Student: How does this nanobody sit on its target, a four helix bundle protein from Prevotella koreensis?

Target: MDIFSYRNLRVYQGALLLVTSIYNVVKCFPIEERYALSDQLRRAIVSVPSNLAEGLSRYSRKEQLHFMELSYGSLMEVMCQIEISKSLGYINEELFYSIESDIIVIAKQLSGLRKSLQASLNKKE

Starting nanobody: EVQLVESGGGLVQAGGSLRLSCVASGITISGRIMAWYRQPPGNERDWVATILDKHTLYADSVKGRFTVSRDNAKNTLYLQMNSLEPEDTATYYCWDLRSEIWGQGTLVTVSS

A model of the two together, with the target as the first chain:
Amino acid sequence: MDIFSYRNLRVYQGALLLVTSIYNVVKCFPIEERYALSDQLRRAIVSVPSNLAEGLSRYSRKEQLHFMELSYGSLMEVMCQIEISKSLGYINEELFYSIESDIIVIAKQLSGLRKSLQASLNKKE
Amino acid sequence: EVQLVESGGGLVQAGGSLRLSCVASGITISGRIMAWYRQPPGNERDWVATILDKHTLYADSVKGRFTVSRDNAKNTLYLQMNSLEPEDTATYYCWDLRSEIWGQGTLVTVSS
């Protein structure tokens, strides 16, 4: 009945609003990054909730786990690109720490989901 | 220490309205992803709404009836609940993503 069940997950809700945070951050980047770091950041952060939604819409636990791994990888790519942004001076230390803190919590939530799906797969096979 | 304290719950008739408050201490709510959840009697905790500054997300069951907002000066998160229905009966919880802290909850009972 709830064909969009992923909407009810804390990790999905958090990921959606993290997209907003990153989009707001990249608005302040130099124009020369428009098709470089800014574009890469937007694509990577959008992939986080996208892979969550796709994976949780799959019937198979194995496919669900695969997409959770892709989502986690995209989040790590975002973290790397935020570190690059700090190194280049595009974001200050306070903003960097705020984004990093949110990413850490979402990463823990994704890890918990991945572990749960792996455990379910091991038992039900 | 991070603490979230919900208030404003009570008994209300169907069709009525309530405004819940969540006062935060130990954190500044500005720029934080925060949410309201509810736990109906005998059921699991359900998502209600999530907010980051002016950006809001709502569960389909409450969209158009509930509004989440915040007052940075009072360090308070609000949930305005209109057109209440008996199925809205639950304990409502405030939650902060970064600290992973929940409030104690405030009970809302909607009678038919």
């Amino acid at each position: 009945m709830d064909i969009f069940s992923y909407r009810n997950l804390r990790v999905y809700q958090g990921a959606l609003l993290l997209v907003t945070s990153i989009y707001n951050v990249v608005k302040c980047f130099p124009i020369e990054e428009r098709y470089a770091l800014s574009d890469q950041l937007r694509r990577a952060i959008v992939s986080v909730p996208s892979n969550l939604a796709e994976g949780l819409s799959r019937y198979s636990r194995k496919e669900q786990l695969h997409f959770m791994e892709l989502s986690y990888g995209s989040l790590m790519e975002v973290m790397c690109q935020i570190e690059i942004s700090k190194s280049l001076g595009y974001i200050n230390e306070e903003l960097f720490y705020s984004i990093e803190s949110d990413i850490i919590v979402i990463a823990k939530q994704l890890s918990g989901l991945r572990k749960s799906l792996q455990a379910s797969l091991n038992k039900k096979e | 220490e991070v603490q979230l304290v919900e208030s404003g719950g009570g008994l209300v008739q169907a069709g009525g309205s309530l405004r819940l408050s969540c006062v935060a201490s130990g954190i500044t709510i500005s720029g934080r992803i925060m949410a309201w959840y509810r736990q109906p009697p005998g059921n699991e905790r359900d998502w209600v709404a999530t907010i980051l500054d002016k950006h809001t997300l709502y569960a389909d069951s409450v969209k158009g009836r509930f509004t989440v907002s915040r007052d940075n000066a009072k360090n308070t998160l609000y949930l305005q609940m209109n057109s209440l229905e008996p199925e809205d009966t639950a304990t409502y919880y405030c939650w902060d993503l970064r600290s992973e802290i929940w409030g104690q909850g405030t009970l809302v009972t909607v009678s038919s």

Tutor: Structures and outcomes here all come from comparing computed models, not from measurement. Numbering runs sequentially along each chain, not by an antibody scheme.

The binder's framework residues Tyr37, Trp47 and Asp60, with Trp95 of CDR3, meet target Arg7, Arg10 and Gln13. Ile33 of CDR1 and several CDR2 side chains gather around target Leu17 and Thr20. CDR3 also reaches another helix, where binder Arg98 forms a salt bridge with target Asp102.

Student: What does I51P do in CDR2?

Tutor: It is predicted to weaken binding sharply. Binder Ile51 only grazes target Leu17, yet the mutant cannot be placed reliably. Proline may distort the backbone supporting neighboring contacts.

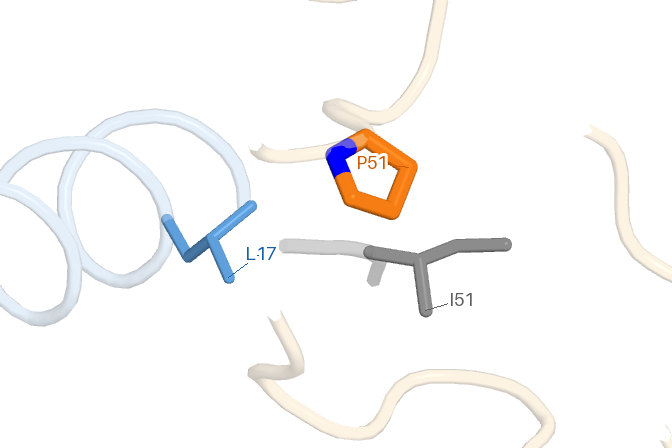
I51P beside target Leu17, with the old side chain gray, the new one orange and target residues blue. These views use one predicted model apiece and draw its polar contacts as dashes; a bond that most other predictions lack is treated as absent in the text.

Student: And L52N/W95F/L97Q, across CDR2 and CDR3?

Tutor: Predicted affinity rises greatly, making this mutant the incumbent, the design to beat. Binder Leu52 rested against target Leu17 and Thr20; Asn52 still touches Leu17 and hydrogen-bonds to its backbone and to Thr20. Binder Phe95 lies against target Arg10 as tryptophan did, while Gln97 keeps target Val105 but leaves Asp102. Binder Thr50 also gains a hydrogen bond to target Gln13. Satisfying these polar groups plausibly helps, but no single mutation can take the credit.

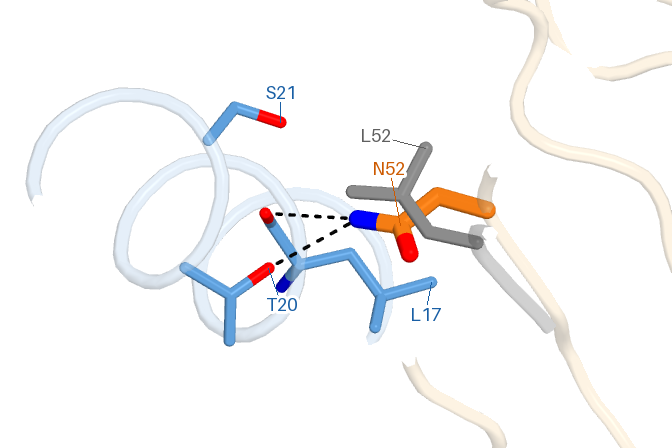
L52N with target Leu17, Thr20 and Ser21.

Student: What about R98K in CDR3?

Tutor: It is expected to reduce affinity substantially. Binder Lys98 hydrogen-bonds to target Ser101 and touches Val105, but arginine's salt bridge to Asp102 is gone. Charge alone seems insufficient; arginine's reach and broad, forked tip probably matter.

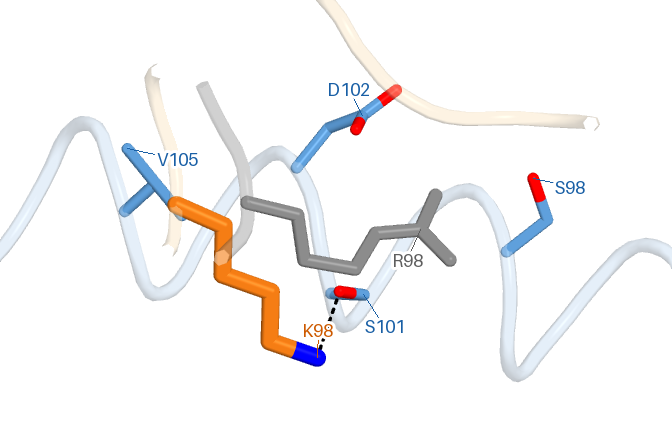
R98K with target Ser98, Ser101, Asp102 and Val105.

Student: And R98S?

Tutor: Predicted affinity falls steeply. The short serine loses the salt bridge and merely brushes target Val105. Binder Ile33 shifts from target Leu17 to Asp102 and Val105, and binder Thr50 and Asn52 each lose a hydrogen bond, suggesting that arginine anchors the whole arrangement.

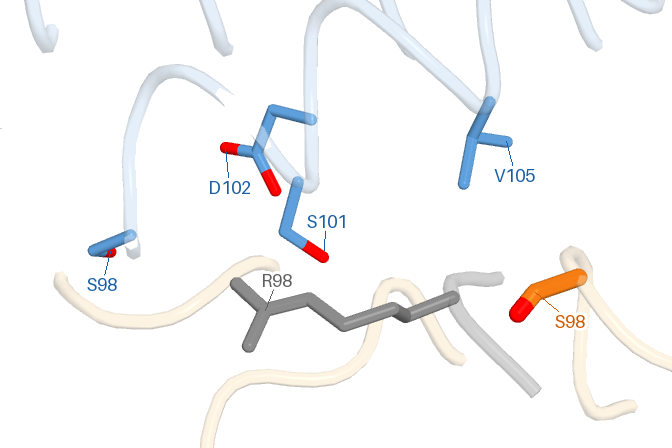
R98S with target Ser98, Ser101, Asp102 and Val105.

Student: How does L57F fare in CDR2?

Tutor: It is predicted to weaken binding greatly, with no dependable placement. Binder Leu57 nestles against target Gln13, Leu16 and Leu17, where a rigid ring may fit poorly.

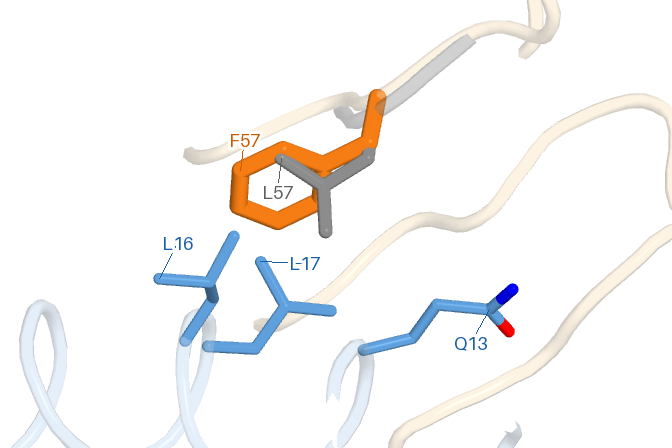
L57F laid onto the earlier pose, with target Gln13, Leu16 and Leu17.

Student: What about I33S/N52A/R98Q?

Tutor: Expect a large reduction in affinity, and an uncertain pose. The mutations remove the side chains that cover target Leu17, hydrogen-bond to Thr20 and pair with Asp102. Any of those losses could contribute.

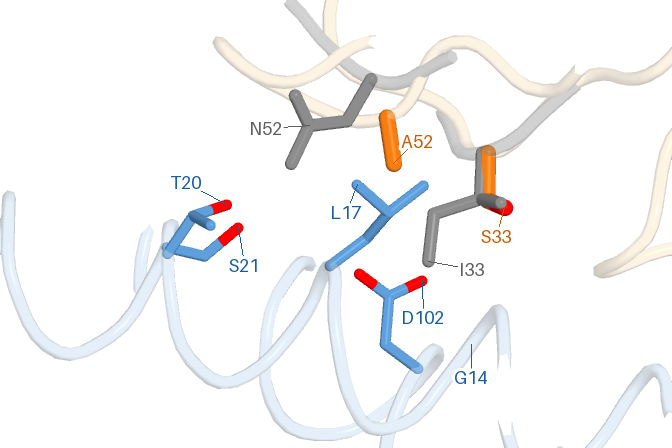
I33S/N52A laid onto the earlier pose, with target Leu17, Thr20 and Asp102.

Student: And L57M?

Tutor: Predicted affinity drops a long way, and the binder has no convincing placement. Methionine is hydrophobic like leucine, so greasiness alone appears insufficient beside target Leu16 and Leu17. The contacts offer no fuller explanation.

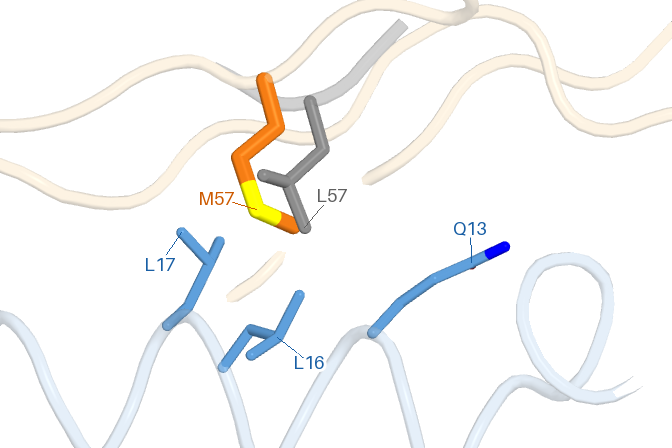
L57M with target Gln13, Leu16 and Leu17.

Student: What does L57R do?

Tutor: It is predicted to strengthen binding, and becomes the incumbent. Binder Arg57 keeps leucine's contacts with target Leu16 and Leu17 and hydrogen-bonds to Gln13, while binder Trp47 gives up its own bond to that residue. A long nonpolar stem with a polar tip, which phenylalanine and methionine lack, seems to suit this spot despite the like charge of nearby target Arg7. Elsewhere, binder Glu100 gains a salt bridge to target Arg10, and binder Gln97 and the Trp47 backbone hydrogen-bond to target Gln109 and Asn8, respectively.

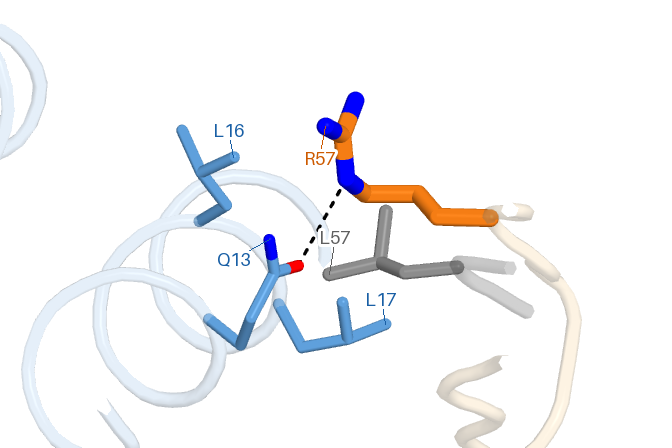
L57R with target Gln13, Leu16 and Leu17.

Student: How about I33R/K54E/F95Y?

Tutor: That mutant is expected to reduce affinity sharply, and its pose is unreliable. Binder Ile33 lay against target Leu17, Phe95 against Arg10, and Lys54 only skimmed Asn24. A charge beside Leu17 may be costly, but the effects cannot be separated.

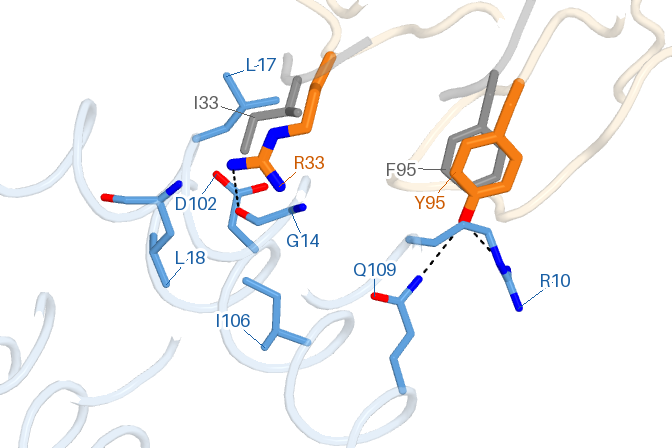
I33R/F95Y with target residues including Arg10, Leu17 and Asp102.

Student: And T50F/Q97T/R98T?

Tutor: Predicted affinity falls heavily, with no trustworthy pose. The original side chains bonded to target Gln13, Gln109 and Asp102, respectively. Phenylalanine cannot replace that hydrogen bond, and the threonines are probably too short.

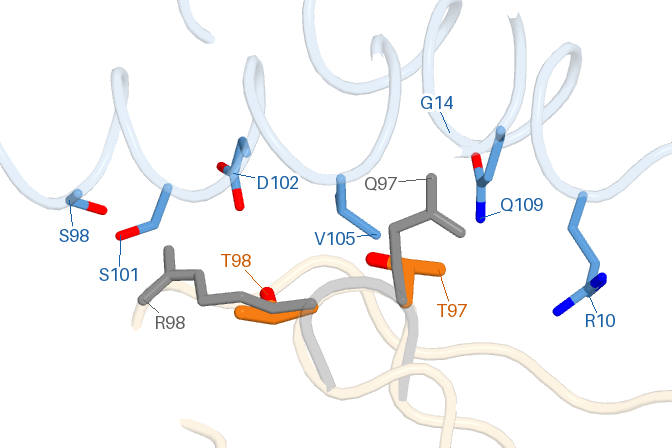
Q97T/R98T laid onto the earlier pose, with target Asp102, Val105 and Gln109.

Student: What does I33V do alone?

Tutor: It is predicted to weaken binding severely, leaving the placement in doubt. Valine is just one carbon smaller, so the fit of binder Ile33 against target Leu17 may be exacting, though that one contact hardly explains so large an effect.

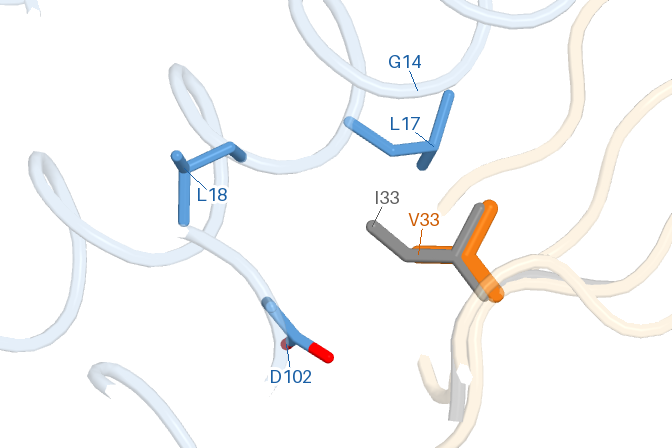
I33V with target Gly14, Leu17, Leu18 and Asp102.

Student: And T50Y/K54R/R98A?

Tutor: Predicted affinity is far lower, and no clear pose emerges. Alanine cannot maintain binder Arg98's bonds to target Ser98 and Asp102, and tyrosine may crowd the site Thr50 occupies by target Gln13 and Leu17. Binder Lys54 had little contact to lose, but its role is not isolated.

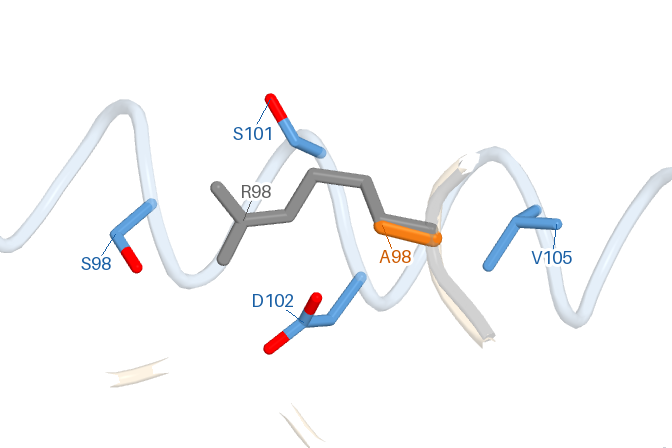
R98A laid onto the earlier pose, with target Ser98, Ser101 and Asp102.

Student: What about I33F/F95N/E100G?

Tutor: It is expected to reduce affinity greatly. Binder Phe33 spreads beyond target Leu17 to Gly14, Asp102, Val105 and Ile106. However, binder Asn95 and Gly100 scarcely reach target Arg10, giving up the ring contact and salt bridge, and binder Asn52 loses its hydrogen bonds. Broader contact at one position apparently cannot offset those losses.

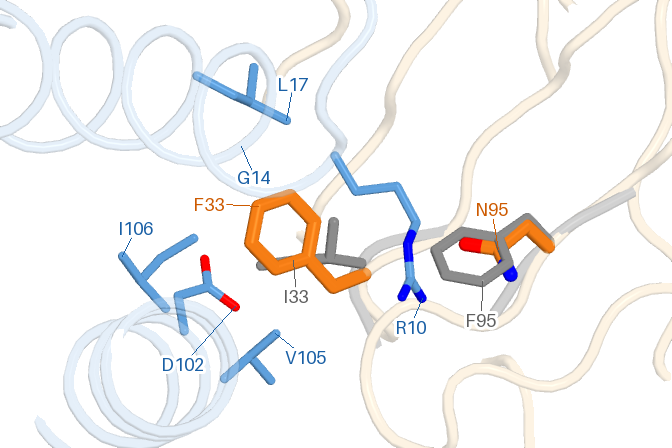
I33F/F95N with the old binder laid onto the new pose, near target Arg10, Leu17 and Val105.

Student: And I51M?

Tutor: Predicted affinity rises, so this becomes the incumbent. Like isoleucine, binder Met51 only grazes target Leu17, while neighboring Thr50 now packs against target Gln13. The benefit may be indirect; the contacts do not really explain it.

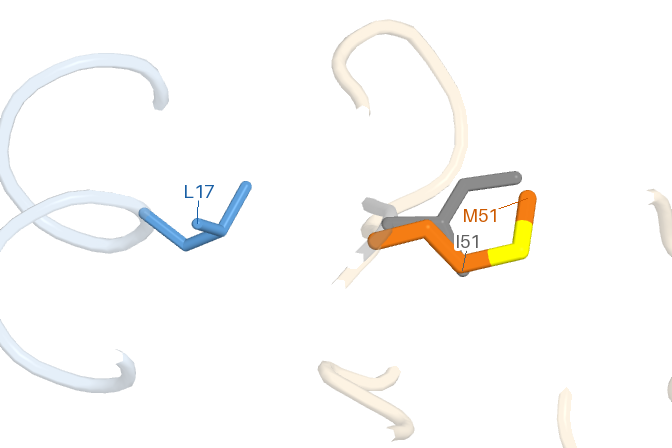
I51M beside target Leu17.

Student: How does G31S/R57T/E100N fare?

Tutor: It is predicted to weaken binding drastically, without a settled pose. Binder Gly31, in CDR1, hardly touched target Ser98. Threonine lacks Arg57's reach across target Gln13, Leu16 and Leu17, and asparagine lacks Glu100's charge for target Arg10. Either loss could matter.

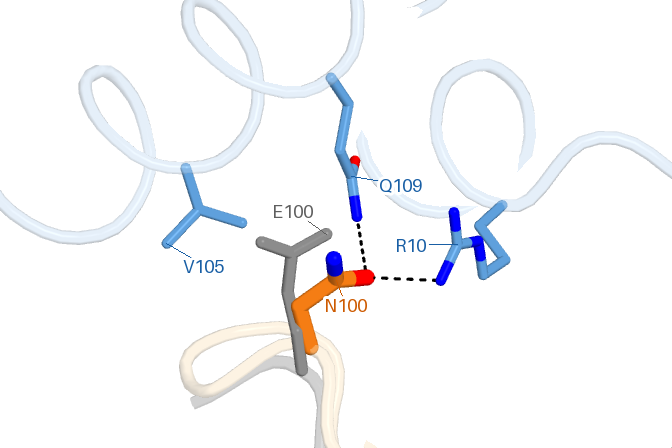
E100N with target Arg10, Val105 and Gln109.

Student: And N52V/H55N/E100F?

Tutor: Predicted affinity plunges, and the placement is again uncertain. Binder Asn52 and His55 both met target Thr20, while Glu100 bonded to target Arg10 and Gln109. Valine and phenylalanine cannot make those polar side-chain bonds, a plausible part of the loss.

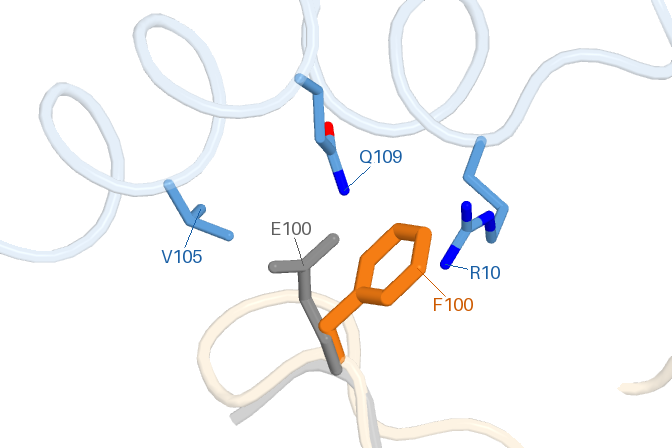
E100F laid onto the earlier pose, with target Arg10, Val105 and Gln109.

Student: Which design comes out best overall?

Tutor: The one carrying I51M/L52N/L57R/W95F/L97Q. It is predicted to bind far more strongly than the start, with a confidently modelled interface.

Final nanobody: EVQLVESGGGLVQAGGSLRLSCVASGITISGRIMAWYRQPPGNERDWVATMNDKHTRYADSVKGRFTVSRDNAKNTLYLQMNSLEPEDTATYYCFDQRSEIWGQGTLVTVSS

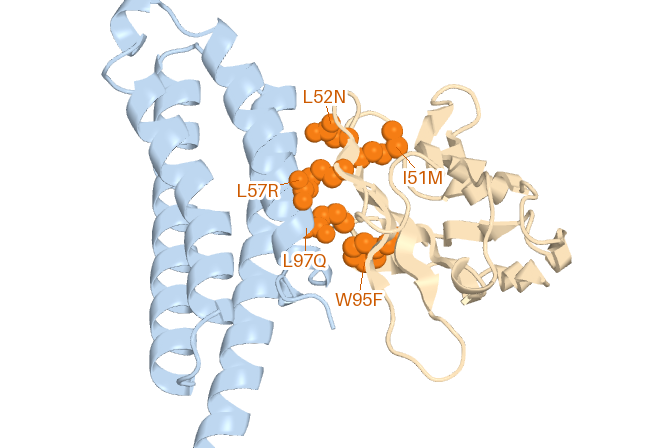
The final complex, with the target pale blue, the binder pale orange and changed side chains as orange spheres.

Student: So what does this target want from a binder?

Tutor: The predictions favor close packing around target Leu17, surrounded by polar partners. On the binder, that means isoleucine at 33 and a long, polar-tipped arginine at 57 reaching target Gln13. Arginine at 98 is favored for target Asp102, and methionine at 51 helps for unclear reasons.

With evidence only from combined mutations, they also favor small Thr50, Asn52 for target Thr20, Gln97 for target Gln109, and aromatic Phe95 and acidic Glu100 for target Arg10. Binder Tyr37, Trp47 and Asp60 hold target Arg7 and Arg10, but remain untested.

The predictions argue against proline at 51, phenylalanine or methionine at 57, shrinking Ile33 and replacing Arg98. Even conservative swaps can sharply lower predicted affinity here.